# Side-chain substitutions in a nanobody against a BlaI/MecI/CopY family regulator

The site on this BlaI/MecI/CopY family transcriptional regulator, from a Planctomycetota bacterium, posed a problem of mixed chemistry: nonpolar loop residues lay between an acidic helix and a cluster of basic side chains. A binder had to cover the nonpolar surface while accommodating both kinds of charge.

Target sequence: MLPVTDLQLDVLRVLWARGEAAVAEVCQDLSQQRQLAPTTVATLLSRLAKRGLVTHRSEGRRHLYRALLSETALREQVLDTVTEEVFDGDVAALVCQLLDARGVAPGDLDRVRQLIDGMDPEDGDDR

Starting nanobody sequence: QVQLVETGGGLVQPGGSLKLSCAASGSLSSFLRIGWYRQAPGKQRELVATMFSREAKISEDSVKGRFTISRDNAKNTVYLQMNSLKPEDTAVYYCNALDFYDYDLQYWGQGTQVTVSS

Modelled complex:
């Protein structure tokens, strides 16, 4: 369960991609997926700002919005919450569950192995 | 039932420093974000700084380079280090957190007064 709605996530993705955006730019980027009026987009951004997930600055007569919640932080927060609430803070148990229970594509397992080797050069046992 | 308790406010001269603390009654992992708002007399409450997991975000341009937010997960505490304080930083500072699961649920501390005056 994500802490934001699908529509809020779509808005955040526009802000992540652009860095900053006015209402019109968010409307433009969402126009192929959703047909939203500029007033609707402005309301969504205002609600995200009230929740402290975006902020804005004035540039002339318009506001430029930027995300305070990054994609990386969202991923990390979701993982931290699941780790604490489901795995009792045991990160290793979470990782083992992902590798064992979900099946790992051969290329993904190799990437995980390479990452672990890079983090612990003293442990050559992974050969 | 989540409680947020601020400490560290007070009177300080311009150019001085203060460190605010916000102790949460539970794990910080239960929040999508936790941080600080401030409200000066006659003004709207504004977001100053917040933490999303380990990422610190300073939302007010006027405090960038002067304020730093940090967290201590073992103590369930978030800190706001305020340096080079100016009279315009005078406000009530509120700890605020957004619940991870309930999109409409925010938690607020009672606030701590920061006064920057000679």
């Amino acid at each position: 369960m994500l802490p934001v709605t699908d529509l809020q996530l779509d808005v955040l993705r526009v802000l992540w991609a652009r860095g900053e955006a006015a209402v019109a730019e968010v409307c433009q980027d969402l126009s192929q997926q959703r047909q939203l009026a500029p007033t609707t987009v402005a309301t969504l951004l205002s609600r995200l700002a009230k929740r402290g997930l975006v902020t804005h600055r004035s540039e002339g007569r318009r506001h430029l919005y930027r995300a305070l919640l990054s994609e990386t932080a969202l991923r990390e927060q979701v993982l931290d919450t699941v780790t604490e609430e489901v795995f009792d803070g045991d990160v290793a148990a979470l990782v083992c569950q992902l590798l064992d229970a979900r099946g790992v594509a051969p290329g993904d397992l190799d990437r995980v192995r390479q990452l672990i080797d890079g983090m612990d050069p003293e442990d050559g046992d992974d050969r | 039932q989540v409680q947020l308790v601020e400490t560290g406010g007070g009177l300080v001269q311009p150019g001085g420093s203060l460190k605010l603390s916000c102790a949460a009654s539970g794990s910080l992992s239960s929040f999508l974000r936790i941080g600080w708002y401030r409200q000066a007399p006659g003004k709207q409450r504004e977001l100053v700084a917040t933490m999303f997991s380990r990422e610190a975000k300073i939302s007010e341009d006027s405090v960038k380079g002067r304020f730093t937010i940090s967290r201590d997960n073992a103590k369930n505490t978030v800190y706001l280090q305020m340096n080079s304080l100016k009279p315009e930083d005078t406000a009530v500072y509120y700890c605020n957190a957004l619940d991870f699961y309930d999109y409409d649920l925010q938690y607020w501390g009672q606030g701590t007064q920061v006064t920057v005056s000679s």

All structures were computed, and every effect came from comparing predicted interfaces rather than from measurement. Numbering ran sequentially along each chain. Each variant was built from and compared with the reference, the best design up to that point, which changed only where stated.

## F31L, E55W and Y101N

In the binder, the Phe31 backbone hydrogen-bonded to target Gln77, Glu55 to target Ser70, and Tyr101 to target Glu85. These substitutions were predicted to weaken binding greatly. No reliable pose emerged, so the cause remained unassigned.

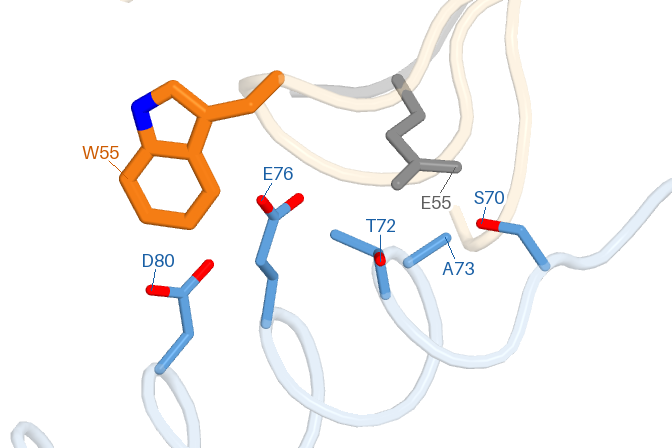
E55W near target Ser70, Ala73 and Glu76, with the old side chain gray, the new one orange and target residues blue. In every panel, a dashed line is a polar contact in that particular model; some don't hold up in repeat predictions, and the text doesn't count them.

## F52W, S59H and D104K

Binder Phe52 lay against target Leu53, Leu68 and Leu69, while Ser59 and Asp104 only grazed the target. Upon substitution, the complex was predicted to form far less readily. Its geometry was uncertain, although tryptophan may have crowded the leucines.

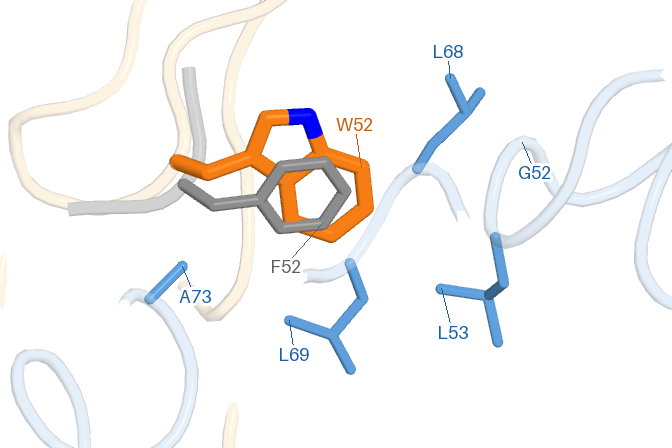
F52W beside target Leu53, Leu68 and Leu69.

## S53E, E55M and D102T

Binder Ser53 hydrogen-bonded to target Gln77 and Asp80, and Glu55 to target Ser70; Asp102 had no steady partner. The computed verdict was sharply reduced binding. Without a dependable pose, repulsion between the new glutamate and the acidic helix remained a conjecture.

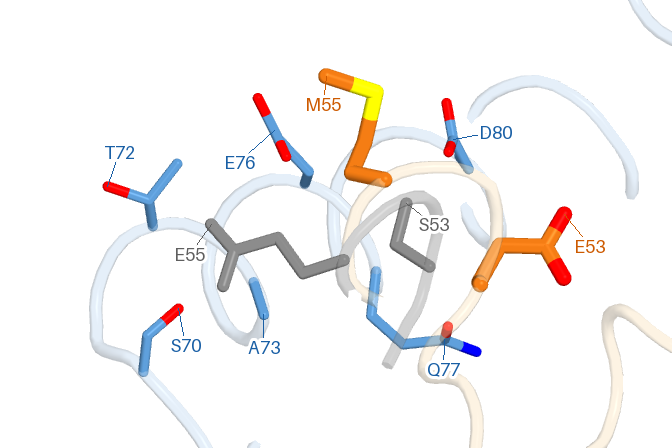
S53E and E55M near target Ser70, Glu76, Gln77 and Asp80.

## L32F, F52I and Y103E

Binder Leu32 touched target Pro3 and Leu53, Phe52 covered the target leucines, and Tyr103 contacted target Leu2, Pro3, Val4 and Arg51. This variant was predicted to be strongly destabilizing for binding. No trustworthy structure was available to separate the three effects.

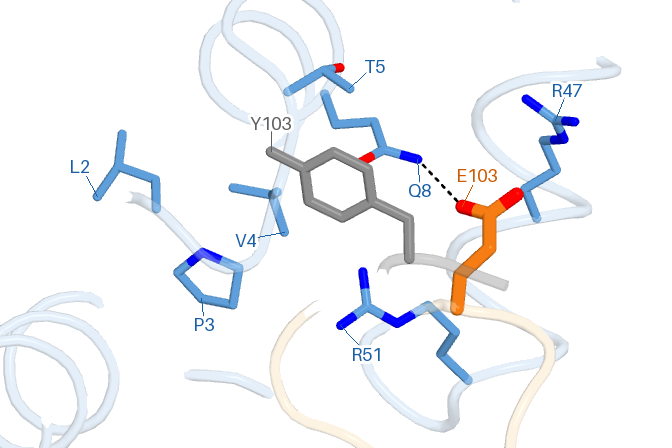
Y103E near target Pro3, Val4 and Arg51.

## R33Q, R54K and D104E

Binder Arg33 hydrogen-bonded to the target Arg51 backbone, Arg54 formed salt bridges with target Glu76 and Asp80, and Asp104 brushed target Arg51. The substitutions weakened predicted binding. Glu104 paired with target Arg51, but Gln33 lost the hydrogen bond and Lys54 found no steady partner, suggesting that positive charge alone could not replace arginine's reach and geometry.

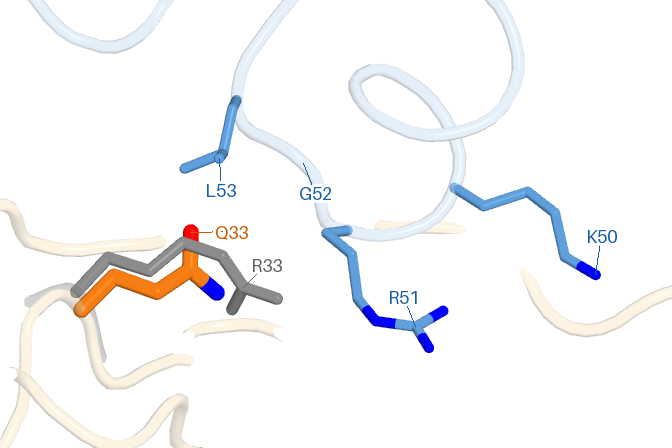
R33Q beside target Arg51 and Gly52.

## R54N and S59Y

Binder Arg54 bridged target Glu76 and Asp80, whereas Ser59 skimmed target Thr55, Arg66 and Leu68. Upon these changes, the complex was expected to form much less readily. The binder could not be placed reliably, but a short, neutral asparagine would have forfeited the salt bridges.

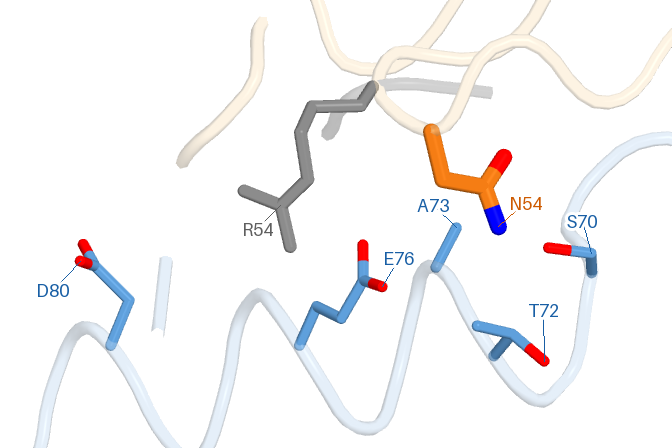
R54N near target Glu76 and Asp80.

## R54Y, E55Q and Y103E

Binder Arg54 paired with the acidic helix, Glu55 bonded to target Ser70, and Tyr103 spanned the target's N-terminus and Arg51. The verdict was reduced predicted binding. Gln55 kept its hydrogen bond and Glu103 formed salt bridges with target Arg47 and Arg51, but Tyr54 made no steady contact. The new ion pairs apparently did not repay the lost bridges and aromatic packing.

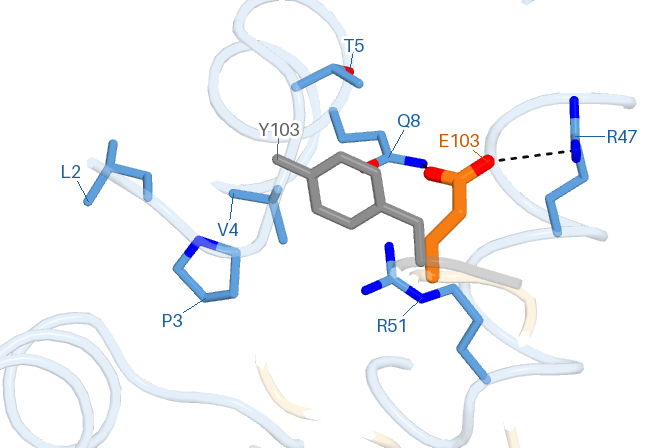
Y103E near target Gln8, Arg47 and Arg51.

## L32I, R33E and E55W

Binder Leu32 touched target Pro3 and Leu53, Arg33 bonded to the target Arg51 backbone, and Glu55 met target Ser70 and Ala73. Together, the substitutions greatly weakened modelled binding. No credible pose resulted; glutamate's inability to donate arginine's hydrogen bond may have contributed.

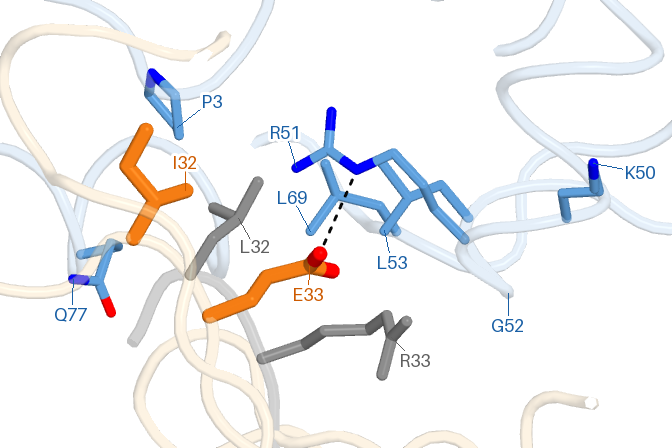
L32I and R33E near target Pro3, Arg51 and Leu53.

## S29T, R54L and Y103F

Binder Ser29 contacted target Thr81 and Glu84, Arg54 held the acidic helix, and Tyr103 hydrogen-bonded to the target Leu2 backbone. Upon substitution, the complex was predicted to form less readily. Thr29 made only glancing contact, Leu54 disengaged, and Phe103 stayed packed but lost the bond to target Leu2. The missing polar interactions probably explained the decline.

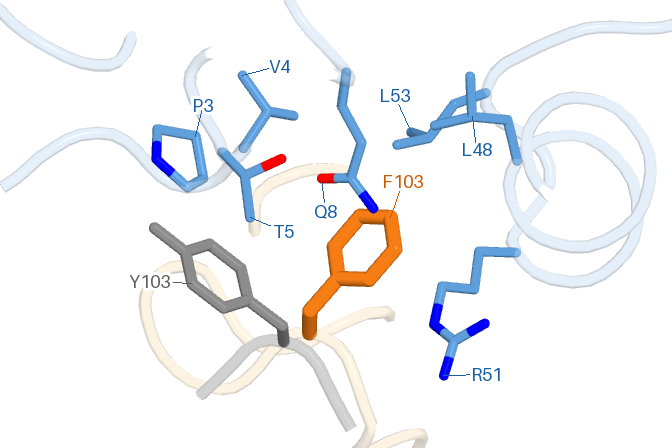
Y103F among target Val4, Gln8, Arg51 and Leu53.

## L32S and L98W

Binder Leu32 rested on target Pro3 and Leu53, while Leu98 scarcely reached target Arg51 and Leu53. The computed verdict was essentially unchanged binding. The Ser32 backbone bonded to target Gln77 and Trp98 lay against target Arg51, perhaps offsetting the packing lost at position 32.

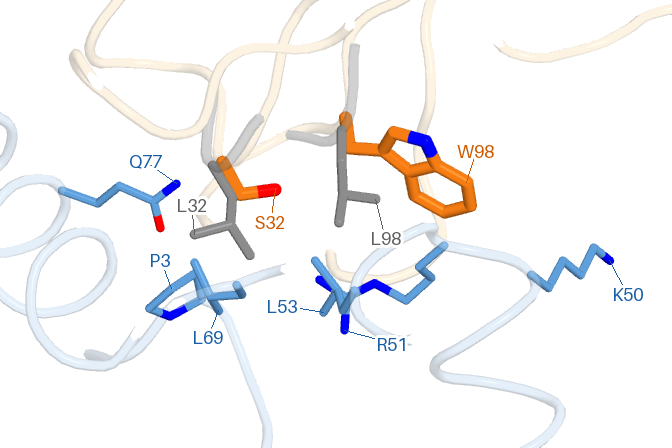
L32S and L98W near target Pro3, Arg51 and Gln77.

## R33Q, F52W and F100L

Binder Arg33 engaged target Arg51 and Gly52, Phe52 covered the target leucines, and Phe100 touched target Pro3, Gln77, Val78 and Thr81. The variant was modelled as severely destabilizing for binding. Its pose was unresolved, and although R33Q and F52W had each accompanied earlier losses, neither was isolated.

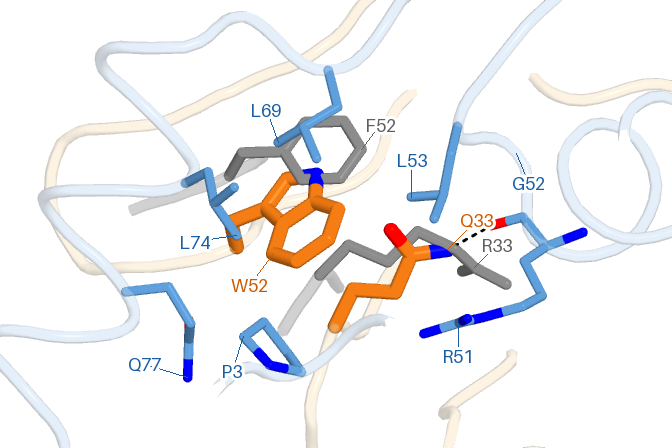
F52W and R33Q near target Arg51, Leu53 and Leu69.

## L32W and R33H

Binder Leu32 contacted target Pro3 and Leu53, and Arg33 bonded to the target Arg51 backbone. These substitutions left predicted binding about as it was. Trp32 reached target Pro3, Leu74, Gln77 and Val78, and His33 preserved the backbone bond. This suggested room for a ring at position 32, and that hydrogen bonding mattered more than charge at 33.

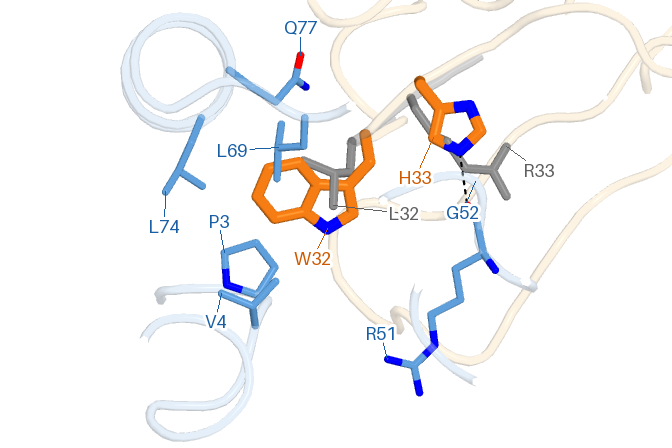
L32W and R33H near target Pro3, Arg51, Leu74 and Gln77.

## L32F, F52I and K57Q

Binder Leu32 touched target Pro3 and Leu53, Phe52 covered the target leucines, and Lys57 leaned on target Leu68. Upon substitution, the complex was predicted to form more readily, and this variant became the reference.

Phe32 contacted target Pro3, Leu69 and Gln77, Ile52 retained target Leu68 and Leu69, and Gln57 added a hydrogen bond to the target Leu68 backbone. Relocating the aromatic ring may have improved the fit, although the new bond could also have been responsible. Because L32F and F52I had fared badly alongside Y103E, the third substitution evidently mattered.

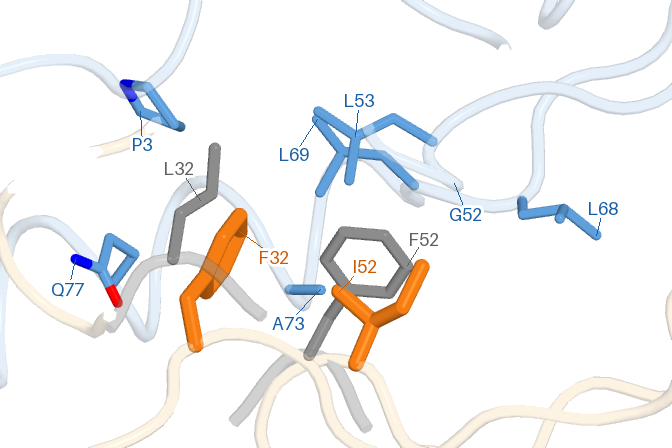
F52I and L32F near target Pro3, Leu68, Leu69 and Gln77.

## I52P, Y101H and Y103W

In the new reference, Ile52 lay on target Leu68 and Leu69, Tyr101 bonded to target Glu85, and Tyr103 contacted target Pro3, Arg51 and Gln77. The substitutions were predicted to weaken binding substantially. No pose was dependable, but proline may have distorted the CDR2 backbone.

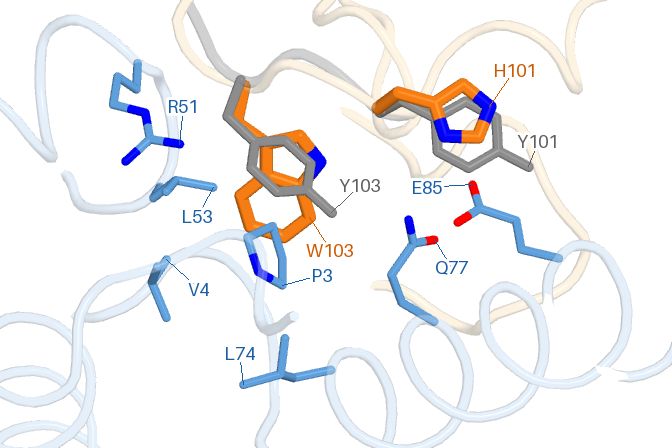
Y103W and Y101H near target Pro3, Arg51, Gln77 and Glu85.

## L28I, F32L and Y103L

Binder Leu28 lacked a steady partner, while Phe32 and Tyr103 both contacted target Pro3 and Gln77. The computed verdict was reduced binding. Ile28 merely grazed target Gln77, Leu32 returned to target Pro3 and Leu53, and Leu103 retained only target Arg51. Removing both rings probably left this surface less well filled.

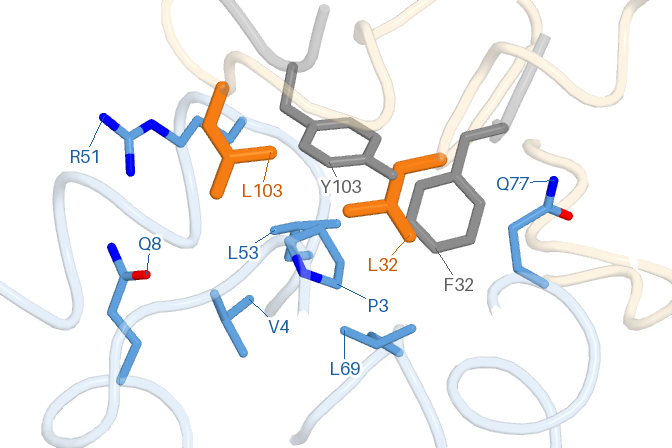
Y103L and F32L near target Pro3, Arg51, Leu53 and Gln77.

## I52P, Y103G and D104I

Binder Ile52 touched target Leu68 and Leu69, Tyr103 lay against target Pro3 and Arg51, and Asp104 formed a salt bridge with that arginine. This variant was predicted to be highly destabilizing for binding. Its contacts could not be assigned, though lost packing, lost charge and backbone strain were all plausible causes.

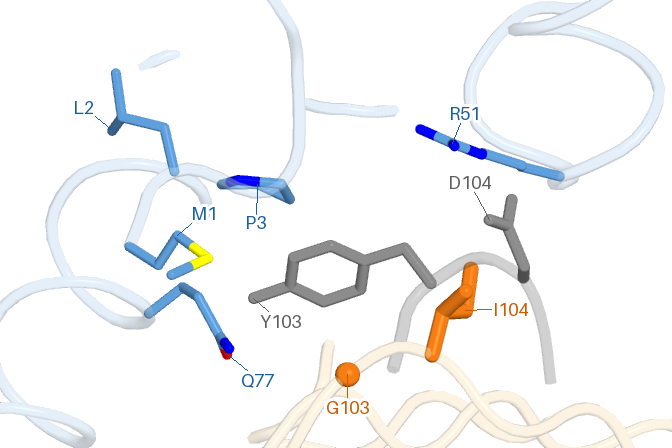
D104I and Y103G, laid onto the reference pose, near target Pro3, Arg51 and Gln77.

## S59P, F100N and Y103M

Binder Ser59 contacted target Thr55 and Leu68, Phe100 lay along target Gln77, Asp80 and Thr81, and Tyr103 engaged target Pro3, Arg51 and Gln77. These substitutions strengthened predicted binding, and all were carried into the new reference.

Pro59 nestled against target Thr55 and Leu68, Asn100 hydrogen-bonded to target Gln77 and Thr81, and Met103 kept target Pro3 and Arg51. An amide may have suited the polar helix face better than a phenyl ring, but no substitution could be credited alone.

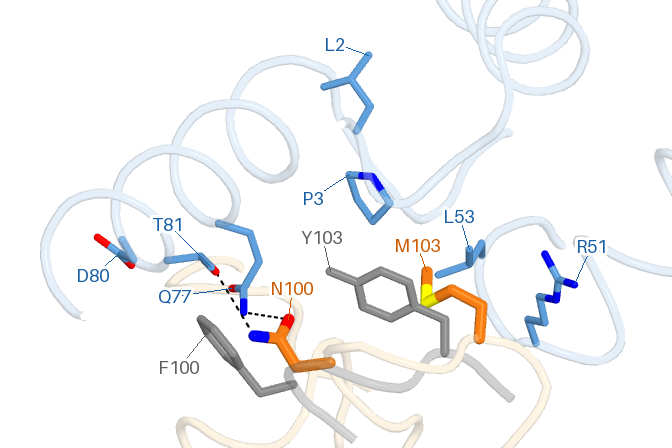
Y103M and F100N near target Pro3, Arg51, Gln77 and Thr81.

## S53K and M103Y

Binder Ser53 touched target Ala73 and hydrogen-bonded to target Glu76, while Met103 rested on target Pro3 and Arg51. Upon substitution, the complex was predicted to form more readily, making this variant the reference.

Lys53 stretched along the helix, bonding to target Gln77 and taking over the salt bridge to target Asp80 from binder Arg54. Tyr103 hydrogen-bonded to target Gln77 and the target Met1 backbone. Either the added positive charge or the restored phenol could have supplied the gain.

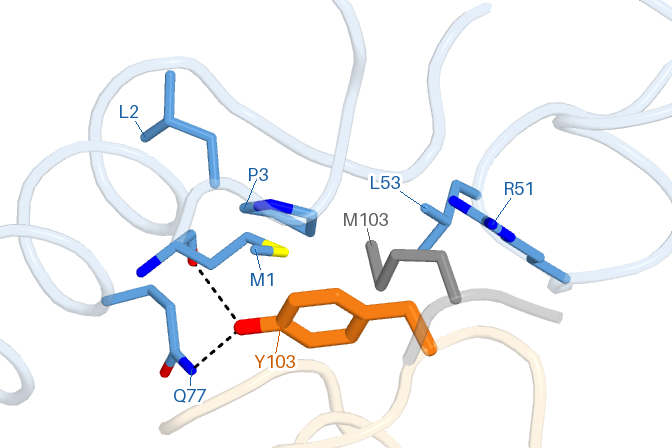
M103Y near target Met1, Pro3, Arg51 and Gln77.

## The resulting design and the site's preferences

The last variant was the best overall, with far better predicted binding than the start and a confidently modelled interface. It carried L32F, F52I, S53K, K57Q, S59P and F100N.

Final sequence: QVQLVETGGGLVQPGGSLKLSCAASGSLSSFFRIGWYRQAPGKQRELVATMIKREAQIPEDSVKGRFTISRDNAKNTVYLQMNSLKPEDTAVYYCNALDNYDYDLQYWGQGTQVTVSS

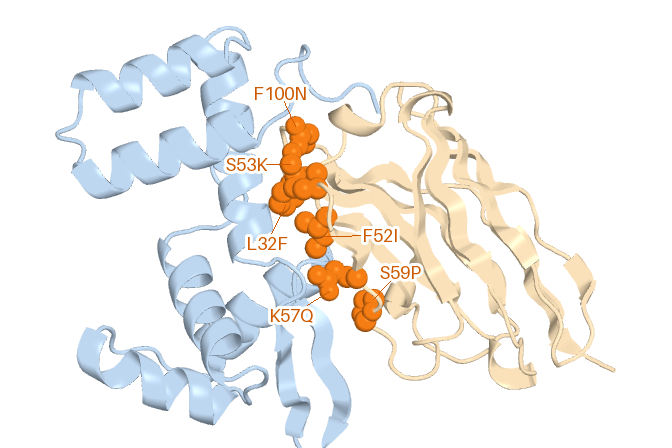
The final complex, with the target pale blue, the binder pale orange and side chains differing from the start as orange spheres.

Because substitutions were always combined, preferences at single positions remained inferences. The predictions favored a nonpolar center, with binder Phe32 and Ile52 covering the target's Pro3 and leucines, extended by Gln57 and Pro59 beside target Leu68. Along the acidic helix they favored basic Lys53 and Arg54 and polar Asn100 in the binder. Around target Arg51 they favored a hydrogen-bond donor at binder position 33, an acid at 104, and a tyrosine at 103 that both packed and hydrogen-bonded, although methionine was accommodated there.

The predictions disfavored every variant that replaced binder Arg54. They also argued against combinations containing tryptophan or proline at 52, tryptophan at 55, glutamine at 33, or glutamate at 33, 53 or 103.